# Shaping a Minibinder for the Divalent Cation Tolerance Protein

An aspartate in a loop of the divalent cation tolerance protein lies at the heart of our target site, where aromatic, aliphatic and charged side chains of a 64-residue minibinder converge. All structures here are computed, and every effect on binding is a prediction, not a measurement.

Target sequence: MTSDISPSAWLTVLTTTDAADKAEHLARGAVQARHAACAQINGPVTSVYRWKGEIETAQEWQILFKTSEGRYPELEAWLLGAHDYDTPEVIATPVVRGSAGYLAWMEQETAG

Starting binder sequence: REPWIIMRDLRERARRAIANGDRETARELLGYAERQLARAEAHPAKGGTEKYRSVVEMLRRALQ

Predicted structure:
Amino acid sequence: MTSDISPSAWLTVLTTTDAADKAEHLARGAVQARHAACAQINGPVTSVYRWKGEIETAQEWQILFKTSEGRYPELEAWLLGAHDYDTPEVIATPVVRGSAGYLAWMEQETAG
Amino acid sequence: REPWIIMRDLRERARRAIANGDRETARELLGYAERQLARAEAHPAKGGTEKYRSVVEMLRRALQ
Repeated sequence: MTSDISPSAWLTVLTTTDAADKAEHLARGAVQARHAACAQINGPVTSVYRWKGEIETAQEWQILFKTSEGRYPELEAWLLGAHDYDTPEVIATPVVRGSAGYLAWMEQETAG
Repeated sequence: REPWIIMRDLRERARRAIANGDRETARELLGYAERQLARAEAHPAKGGTEKYRSVVEMLRRALQ
């Protein structure tokens, strides 16, 4: 195929925040800047974690971004700067497979 | 409940107010940052206080 583009890894990237309006601002900002093709907000969820030696339970909102390997550094930097947590969760999971139409759309929306 | 300001915007607005000598804006941003710091300390999930403390310290120093 003359239009072969080397396969680029696609990622889903997860972060969390402690309020629904914060989740909306993070999602909208990243998509507006084309650091991600889209973002899905889920919450409230229950988070359980150890903090200063004690197990705590808190309510949080998750944001799942879909983006490319090439855009990940910009997404990460943007999230770290926008987020008010000192050490926000920013973790990526590879998209192992996706439909061709959807992946083409993601490429279009993350093109600068 | 007041609208949230993205941390990057808060820092940028704070730096601009200081650079321009805009003491009224700097004072408004300090109030916001202090309230957000207090909220973070009351619900200390994920250690979210240091960023707001940094902004509070920057603005307090500039307004002395």

That aspartate is target Asp84, met by binder Trp4, Met7, Lys51 and Tyr52. Nearby lie target helices bearing His25 and Ala82, and strands bearing Tyr49 and Glu60. Each mutant is made from, and compared with, the parent sequence, meaning the best design so far.

## Mutant 1

Three binder residues change: tryptophan 4 to alanine, glycine 47 to tryptophan and threonine 49 to lysine. Trp4, in the opening loop, rests against target Lys22, His25, Leu26 and Asp84. Gly47, in the loop before helix 3, and Thr49, within that helix, only graze target Asp86.

The calculation strongly disfavors this mutant. No reliable complex emerges. Removing the large indole ring is a plausible cause, but the other changes may contribute.

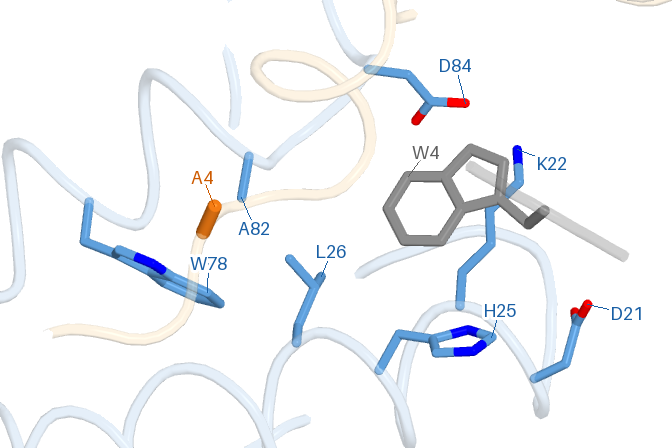
Tryptophan 4 to alanine, overlaid on the parent pose near target Lys22, His25 and Asp84, with the old side chain gray, the new one orange and target residues blue. Each close-up shows one of several predicted models, with close polar atoms joined by dashes; the description keeps to bonds found in a majority of the models.

## Mutant 2

Here the changes are tryptophan 4 to tyrosine, lysine 46 to leucine and tyrosine 52 to histidine. Trp4 lies against target His25 and its neighbors. Loop residue Lys46 forms a salt bridge with target Glu60 and touches Tyr49 and Tyr85, while Tyr52, in helix 3, hydrogen-bonds to target Asp84.

The result is a large predicted loss. The binder cannot be placed with confidence, which suggests that keeping rings at positions 4 and 52 is insufficient in this combination.

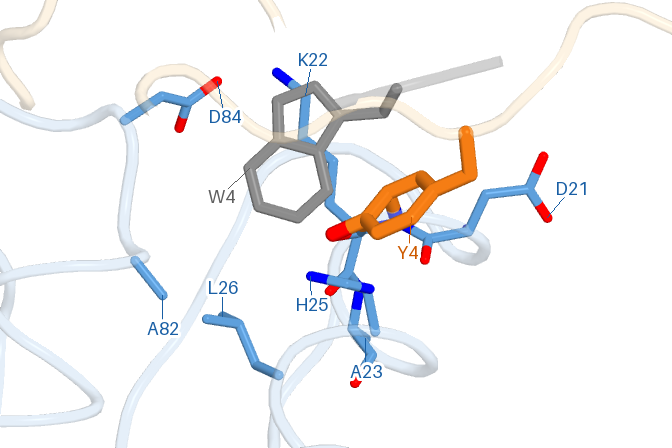
Tryptophan 4 to tyrosine, beside target Lys22, His25, Leu26 and Asp84.

## Mutant 3

The only change is proline 44 to tryptophan, at a loop position whose backbone hydrogen-bonds to target Trp51.

This mutant is predicted to bind far worse. It has no dependable pose to inspect. Proline restricts backbone rotation, so its replacement may loosen the loop, or the indole may simply not fit.

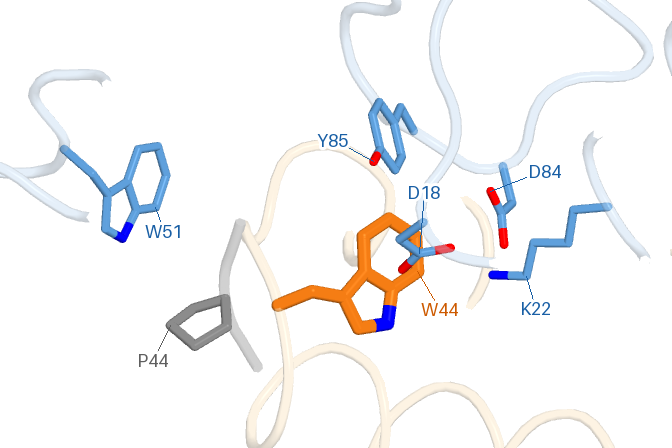
Proline 44 to tryptophan, overlaid on the parent pose near target Asp18, Trp51 and Tyr85.

## Mutant 4

This mutant combines tryptophan 4 to tyrosine, proline 44 to tryptophan and lysine 46 to tryptophan. The original loop residues meet the target around His25, Trp51 and Glu60, respectively.

The combination is predicted to diminish binding greatly. No convincing bound arrangement appears, as with Trp44 alone, so little can be inferred about the other two changes.

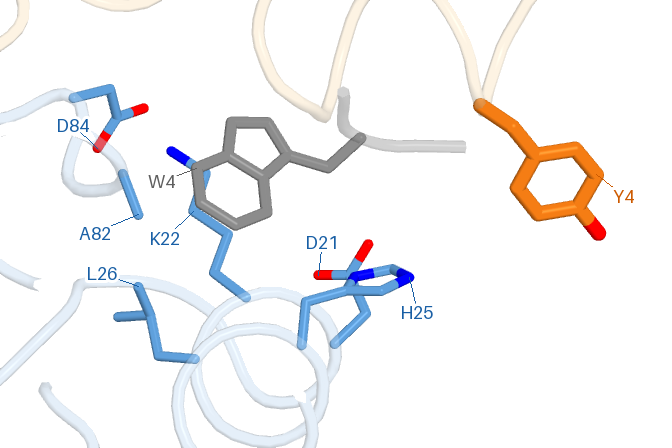
Tryptophan 4 to tyrosine, superimposed on the parent pose by target Lys22, His25 and Leu26.

## Mutant 5

Next come tryptophan 4 to asparagine, methionine 7 to valine and proline 44 to leucine. Trp4 and Met7 both touch target Asp84, and Met7, in helix 1, shares a backbone hydrogen bond with target Ala82. Pro44 bonds to target Trp51.

The mutant is a much poorer predicted binder. Its position on the target is uncertain. Smaller side chains at 4 and 7 could sacrifice packing, though the changes cannot be judged separately.

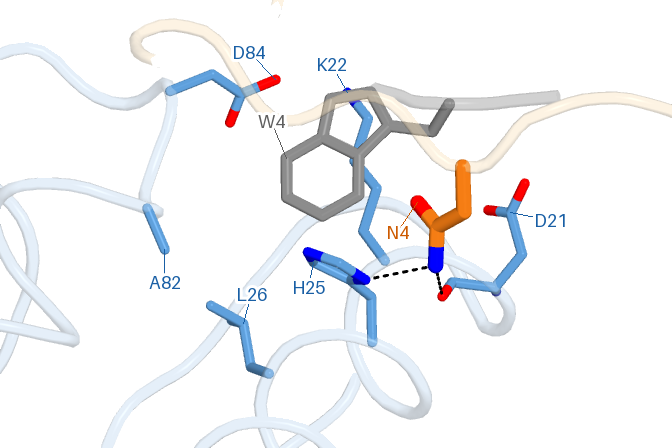
Tryptophan 4 to asparagine, with target Lys22, His25, Leu26 and Asp84.

## Mutant 6

The change is histidine 43 to arginine, in the loop before helix 3. His43 has no lasting contact with the target.

The calculation favors this mutant, and it becomes the parent sequence. Arg43 forms a salt bridge with target Asp18, and binder Pro44 now rests against target Glu56. The long, positive side chain also approaches target Lys22, but the new attraction apparently outweighs that repulsion.

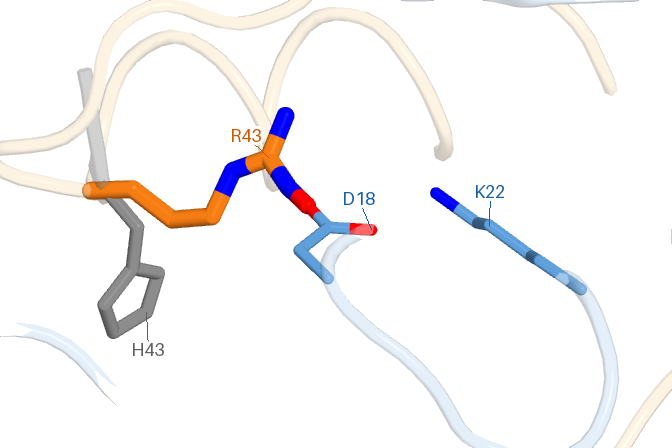
Histidine 43 to arginine, with target Asp18 and Lys22.

## Mutant 7

Changing tyrosine 52 to phenylalanine removes a hydroxyl group from helix 3. Tyr52 both touches target Asp84 and hydrogen-bonds to it.

A large predicted loss follows. No trustworthy complex is found even though the ring remains, which points to the bond between hydroxyl and carboxylate as an important anchor.

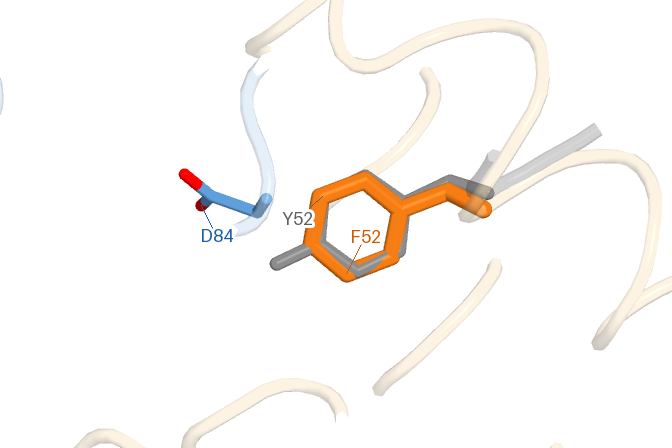
Tyrosine 52 to phenylalanine, beside target Asp84.

## Mutant 8

The changes are arginine 8 to isoleucine, arginine 43 to asparagine and lysine 46 to proline. Arg8, in helix 1, hydrogen-bonds to the target backbone at Ala77 and Gly81. Arg43 and Lys46 pair with target Asp18 and Glu60, respectively.

This set is heavily disfavored by the calculation. The binder finds no clear placement, perhaps because neither salt bridge can form, although proline could also distort the loop.

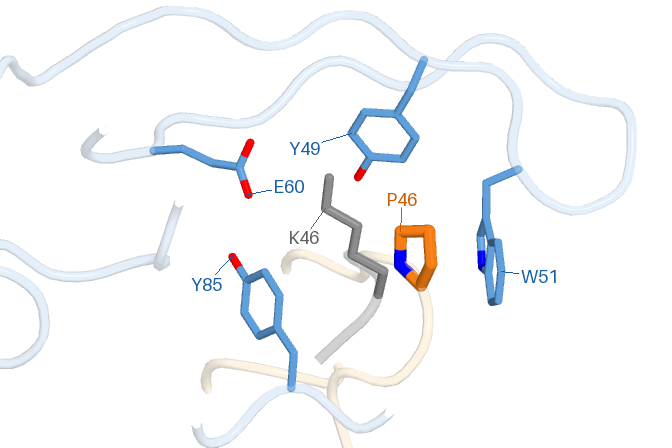
Lysine 46 to proline, among target Tyr49, Trp51, Glu60 and Tyr85.

## Mutant 9

One loop residue changes, glycine 48 to asparagine. The backbone of Gly48 hydrogen-bonds to that of target Asp84.

The mutant is predicted to bind worse. Asn48 hydrogen-bonds to target Asp18, touches Tyr85 and bonds through its backbone to Asp86, but the link to Asp84 disappears. The new contacts seemingly fail to repay the cost of replacing glycine.

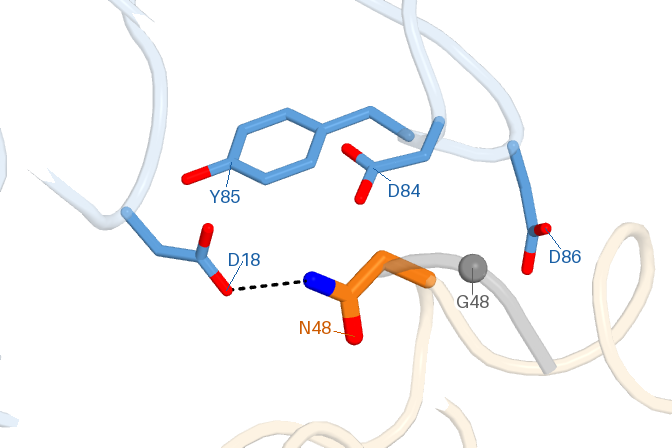
Glycine 48 to asparagine, near target Asp18, Asp84, Tyr85 and Asp86.

## Mutant 10

This mutant carries tryptophan 4 to glutamate, threonine 49 to asparagine and lysine 51 to tyrosine. In the parent sequence, Trp4 adds a hydrogen bond with target Asp84 to its packing, and Thr49 brushes target Asp86. Lys51, in helix 3, hydrogen-bonds to the backbone of target Leu80, His83 and Tyr85.

Binding is predicted to diminish sharply. Glu4 only skims target His25, and neither Asn49 nor Tyr51 holds a contact. The binder shifts, bringing Met7 against target Lys22, Leu26 and His83 and breaking the backbone bonds to target Gly81 and Ala82. Losing Trp4 and Lys51 together probably lets it slide.

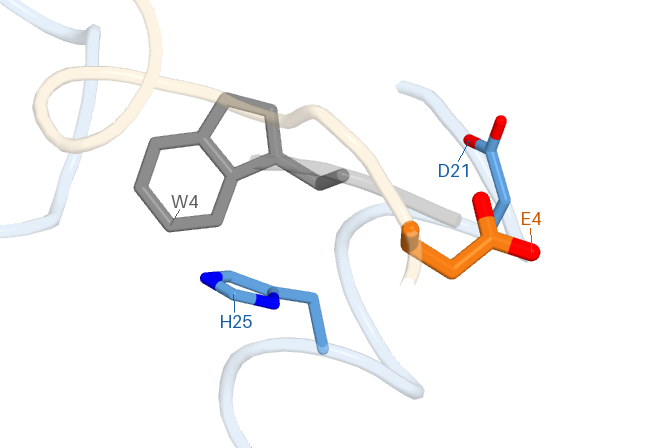
Tryptophan 4 to glutamate near target Asp21 and His25, with the old binder overlaid on the new pose.

## Mutant 11

The single change is lysine 51 to histidine. Besides bonding to the target backbone, Lys51 lies along target Asp84 and Tyr85.

This is a far poorer predicted binder. His51 makes no persistent contact. Binder Pro44 and Glu50 lose their packing against the target, although Ala45 now meets target Tyr49. Histidine likely lacks the reach and steady positive charge that suit lysine to carbonyl oxygens at the end of a target helix.

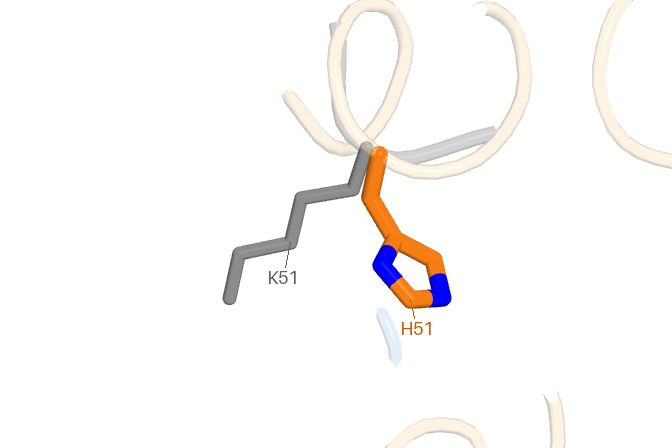
Lysine 51 to histidine, with the old binder overlaid on the new pose and no target residue close enough to draw.

## Mutant 12

Now the change is glycine 48 to tyrosine, at the loop position that shares a backbone bond with target Asp84.

Predicted binding is essentially unchanged, and the parent sequence keeps glycine. Tyr48 hydrogen-bonds to target Asp18 and lies against Asp18, Asp84 and Tyr85. Like asparagine, it gives up the original backbone bond, but its broader packing may make up the difference.

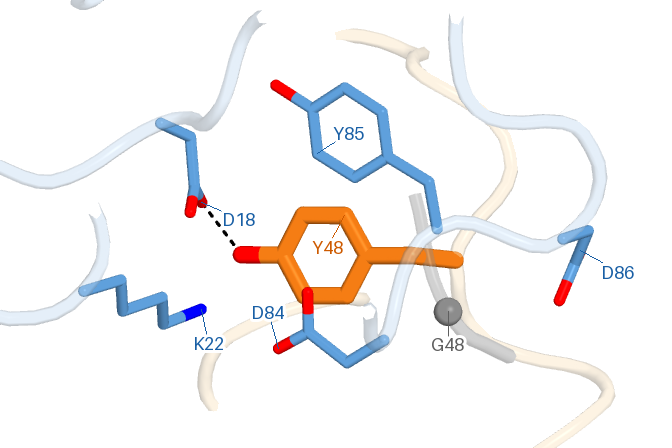
Glycine 48 to tyrosine, among target Asp18, Asp84 and Tyr85.

## Mutant 13

The neighboring loop residue changes, glycine 47 to asparagine. Gly47 has only glancing contact with target Asp84 and Tyr85.

The calculation strongly disfavors the change. Asn47 scarcely reaches target Asp84, and the binder moves, separating Pro44 from target Glu56 and Lys46 from target Tyr85. Glycine may permit a loop shape that a side chain disrupts.

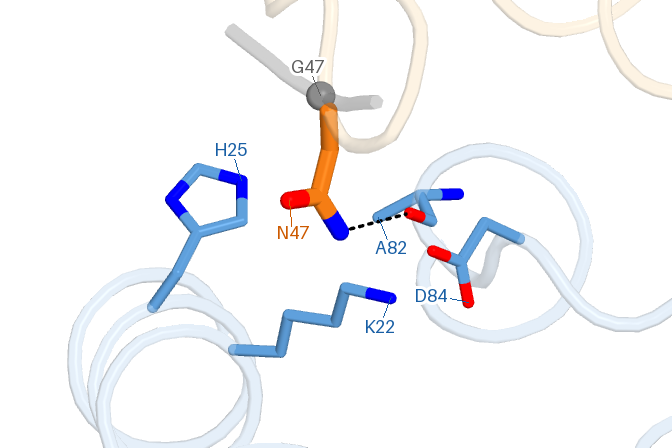
Glycine 47 to asparagine near target Lys22, His25 and Asp84, with the old binder overlaid on the new pose.

## Mutant 14

Changing glutamate 50 to aspartate shortens a side chain in helix 3. Glu50 leans on target Asp86 and hydrogen-bonds to it through the binder backbone.

The predicted loss is large. The pose moves, both interactions vanish, and Asp50 sits close to the negative charge of target Asp86. Glutamate's extra methylene group probably allows packing while holding the carboxylates apart.

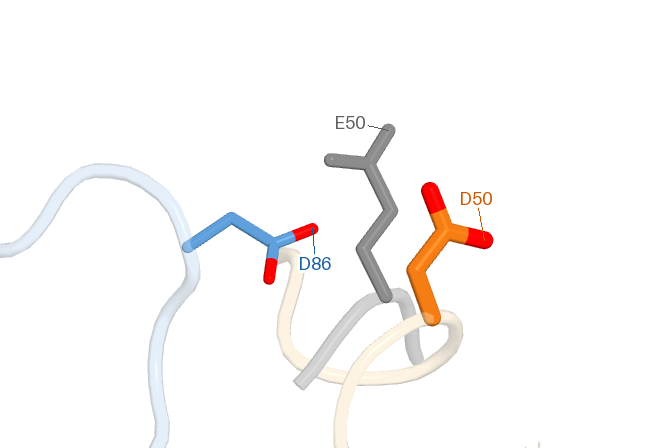
Glutamate 50 to aspartate, beside target Asp86.

## Mutant 15

The changes are tryptophan 4 to glutamine, arginine 8 to leucine and proline 44 to valine. Trp4 spans target His25 and Asp84, Arg8 bonds to target Ala77 and Gly81, and Pro44 touches target Glu56.

This mutant is predicted to bind much worse. With no credible complex, contacts cannot explain the result, though it resembles those of other mutants lacking Trp4 or Pro44.

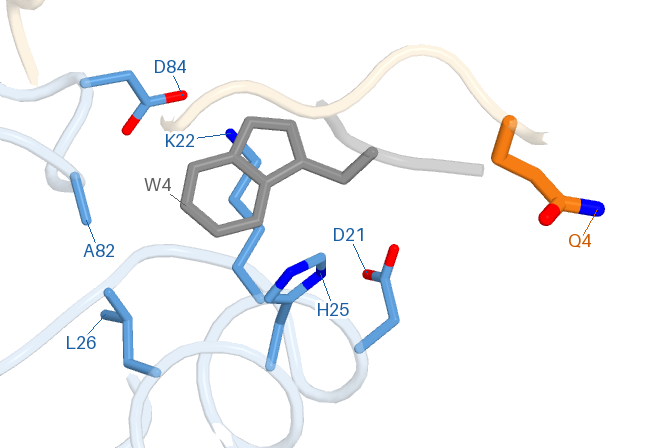
Tryptophan 4 to glutamine, overlaid on the parent pose near target Lys22, His25 and Asp84.

## Mutant 16

Here glycine 47 to glutamine adds a flexible side chain where the binder loop grazes target Asp84 and Tyr85.

The change is predicted to diminish binding severely. No well-defined pose results. Since asparagine also fares badly, the loop probably needs glycine's small size or backbone freedom.

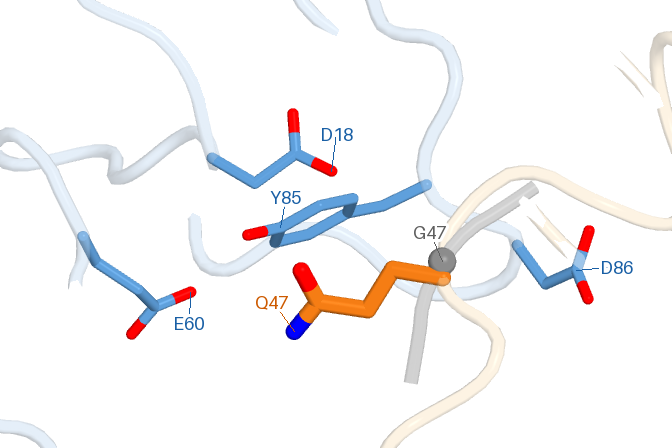
Glycine 47 to glutamine, overlaid on the parent pose near target Glu60, Tyr85 and Asp86.

## Mutant 17

This mutant combines arginine 1 to tyrosine, isoleucine 6 to phenylalanine and arginine 8 to phenylalanine. In the opening loop, Arg1 has no stable target contact, while Ile6 touches target His25 and Ala82. Arg8 bonds to the backbone of target Ala77 and Gly81.

The changes are predicted to boost binding greatly, and all three enter the parent sequence. Phe6 keeps the isoleucine's contacts and adds target Leu26 and Trp78. Phe8 gives up the Ala77 bond, retains the backbone bond to Gly81, and covers target Trp78, Gly81 and Ala82. Tyr1 merely brushes target Asp21.

Elsewhere, binder Trp4 and Gly47 gain backbone hydrogen bonds to target His25 and Asp86, respectively, and Met7 settles against target Ala82. Pro44 leaves target Glu56, and Lys46 leaves target Tyr85. The phenyl rings plausibly bury nonpolar surface between the target helices, but no change is tested alone.

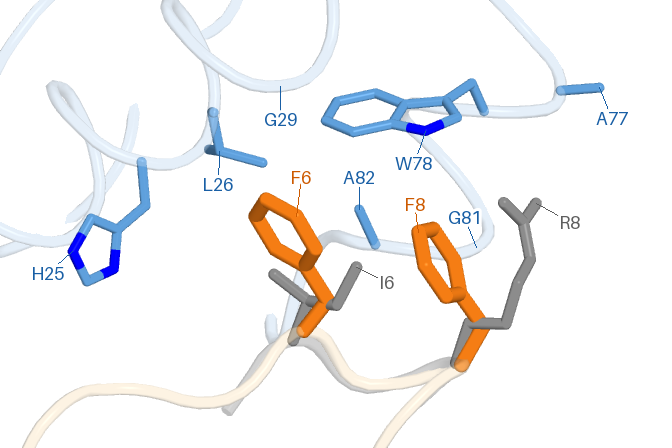
Isoleucine 6 to phenylalanine and arginine 8 to phenylalanine, with target His25, Leu26, Trp78, Gly81 and Ala82.

## What the target asks of a binder

The best design is mutant 17, a far better predicted binder than the start, carrying Tyr1, Phe6, Phe8 and Arg43.

Final binder sequence: YEPWIFMFDLRERARRAIANGDRETARELLGYAERQLARAEARPAKGGTEKYRSVVEMLRRALQ

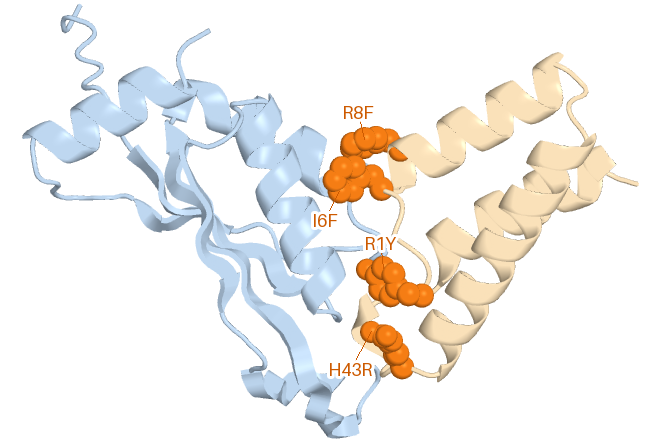
The whole final complex, with the target pale blue, the binder pale orange and side chains that differ from the start as orange spheres.

Against the target helices, the predictions favor aromatic side chains: Trp4 beside target His25 and Leu26, with Phe6 and Phe8 reaching target Trp78. The evidence for these positions comes entirely from combined changes.

Around target Asp84, they favor precise polar chemistry. Binder position 52 calls for tyrosine's hydroxyl, position 51 for lysine's reach to the target backbone, and position 50 for glutamate over aspartate. Positive side chains suit the outlying acids, with Arg43 meeting target Asp18 and Lys46, never changed alone, meeting target Glu60.

Finally, the predictions favor keeping Pro44 and Gly47 in the binder loop, while position 48 accepts glycine or tyrosine better than asparagine. The changes to avoid are those that remove an anchoring polar group, draw a negative charge toward target Asp86, or disturb the loop's shape, however conservative they look.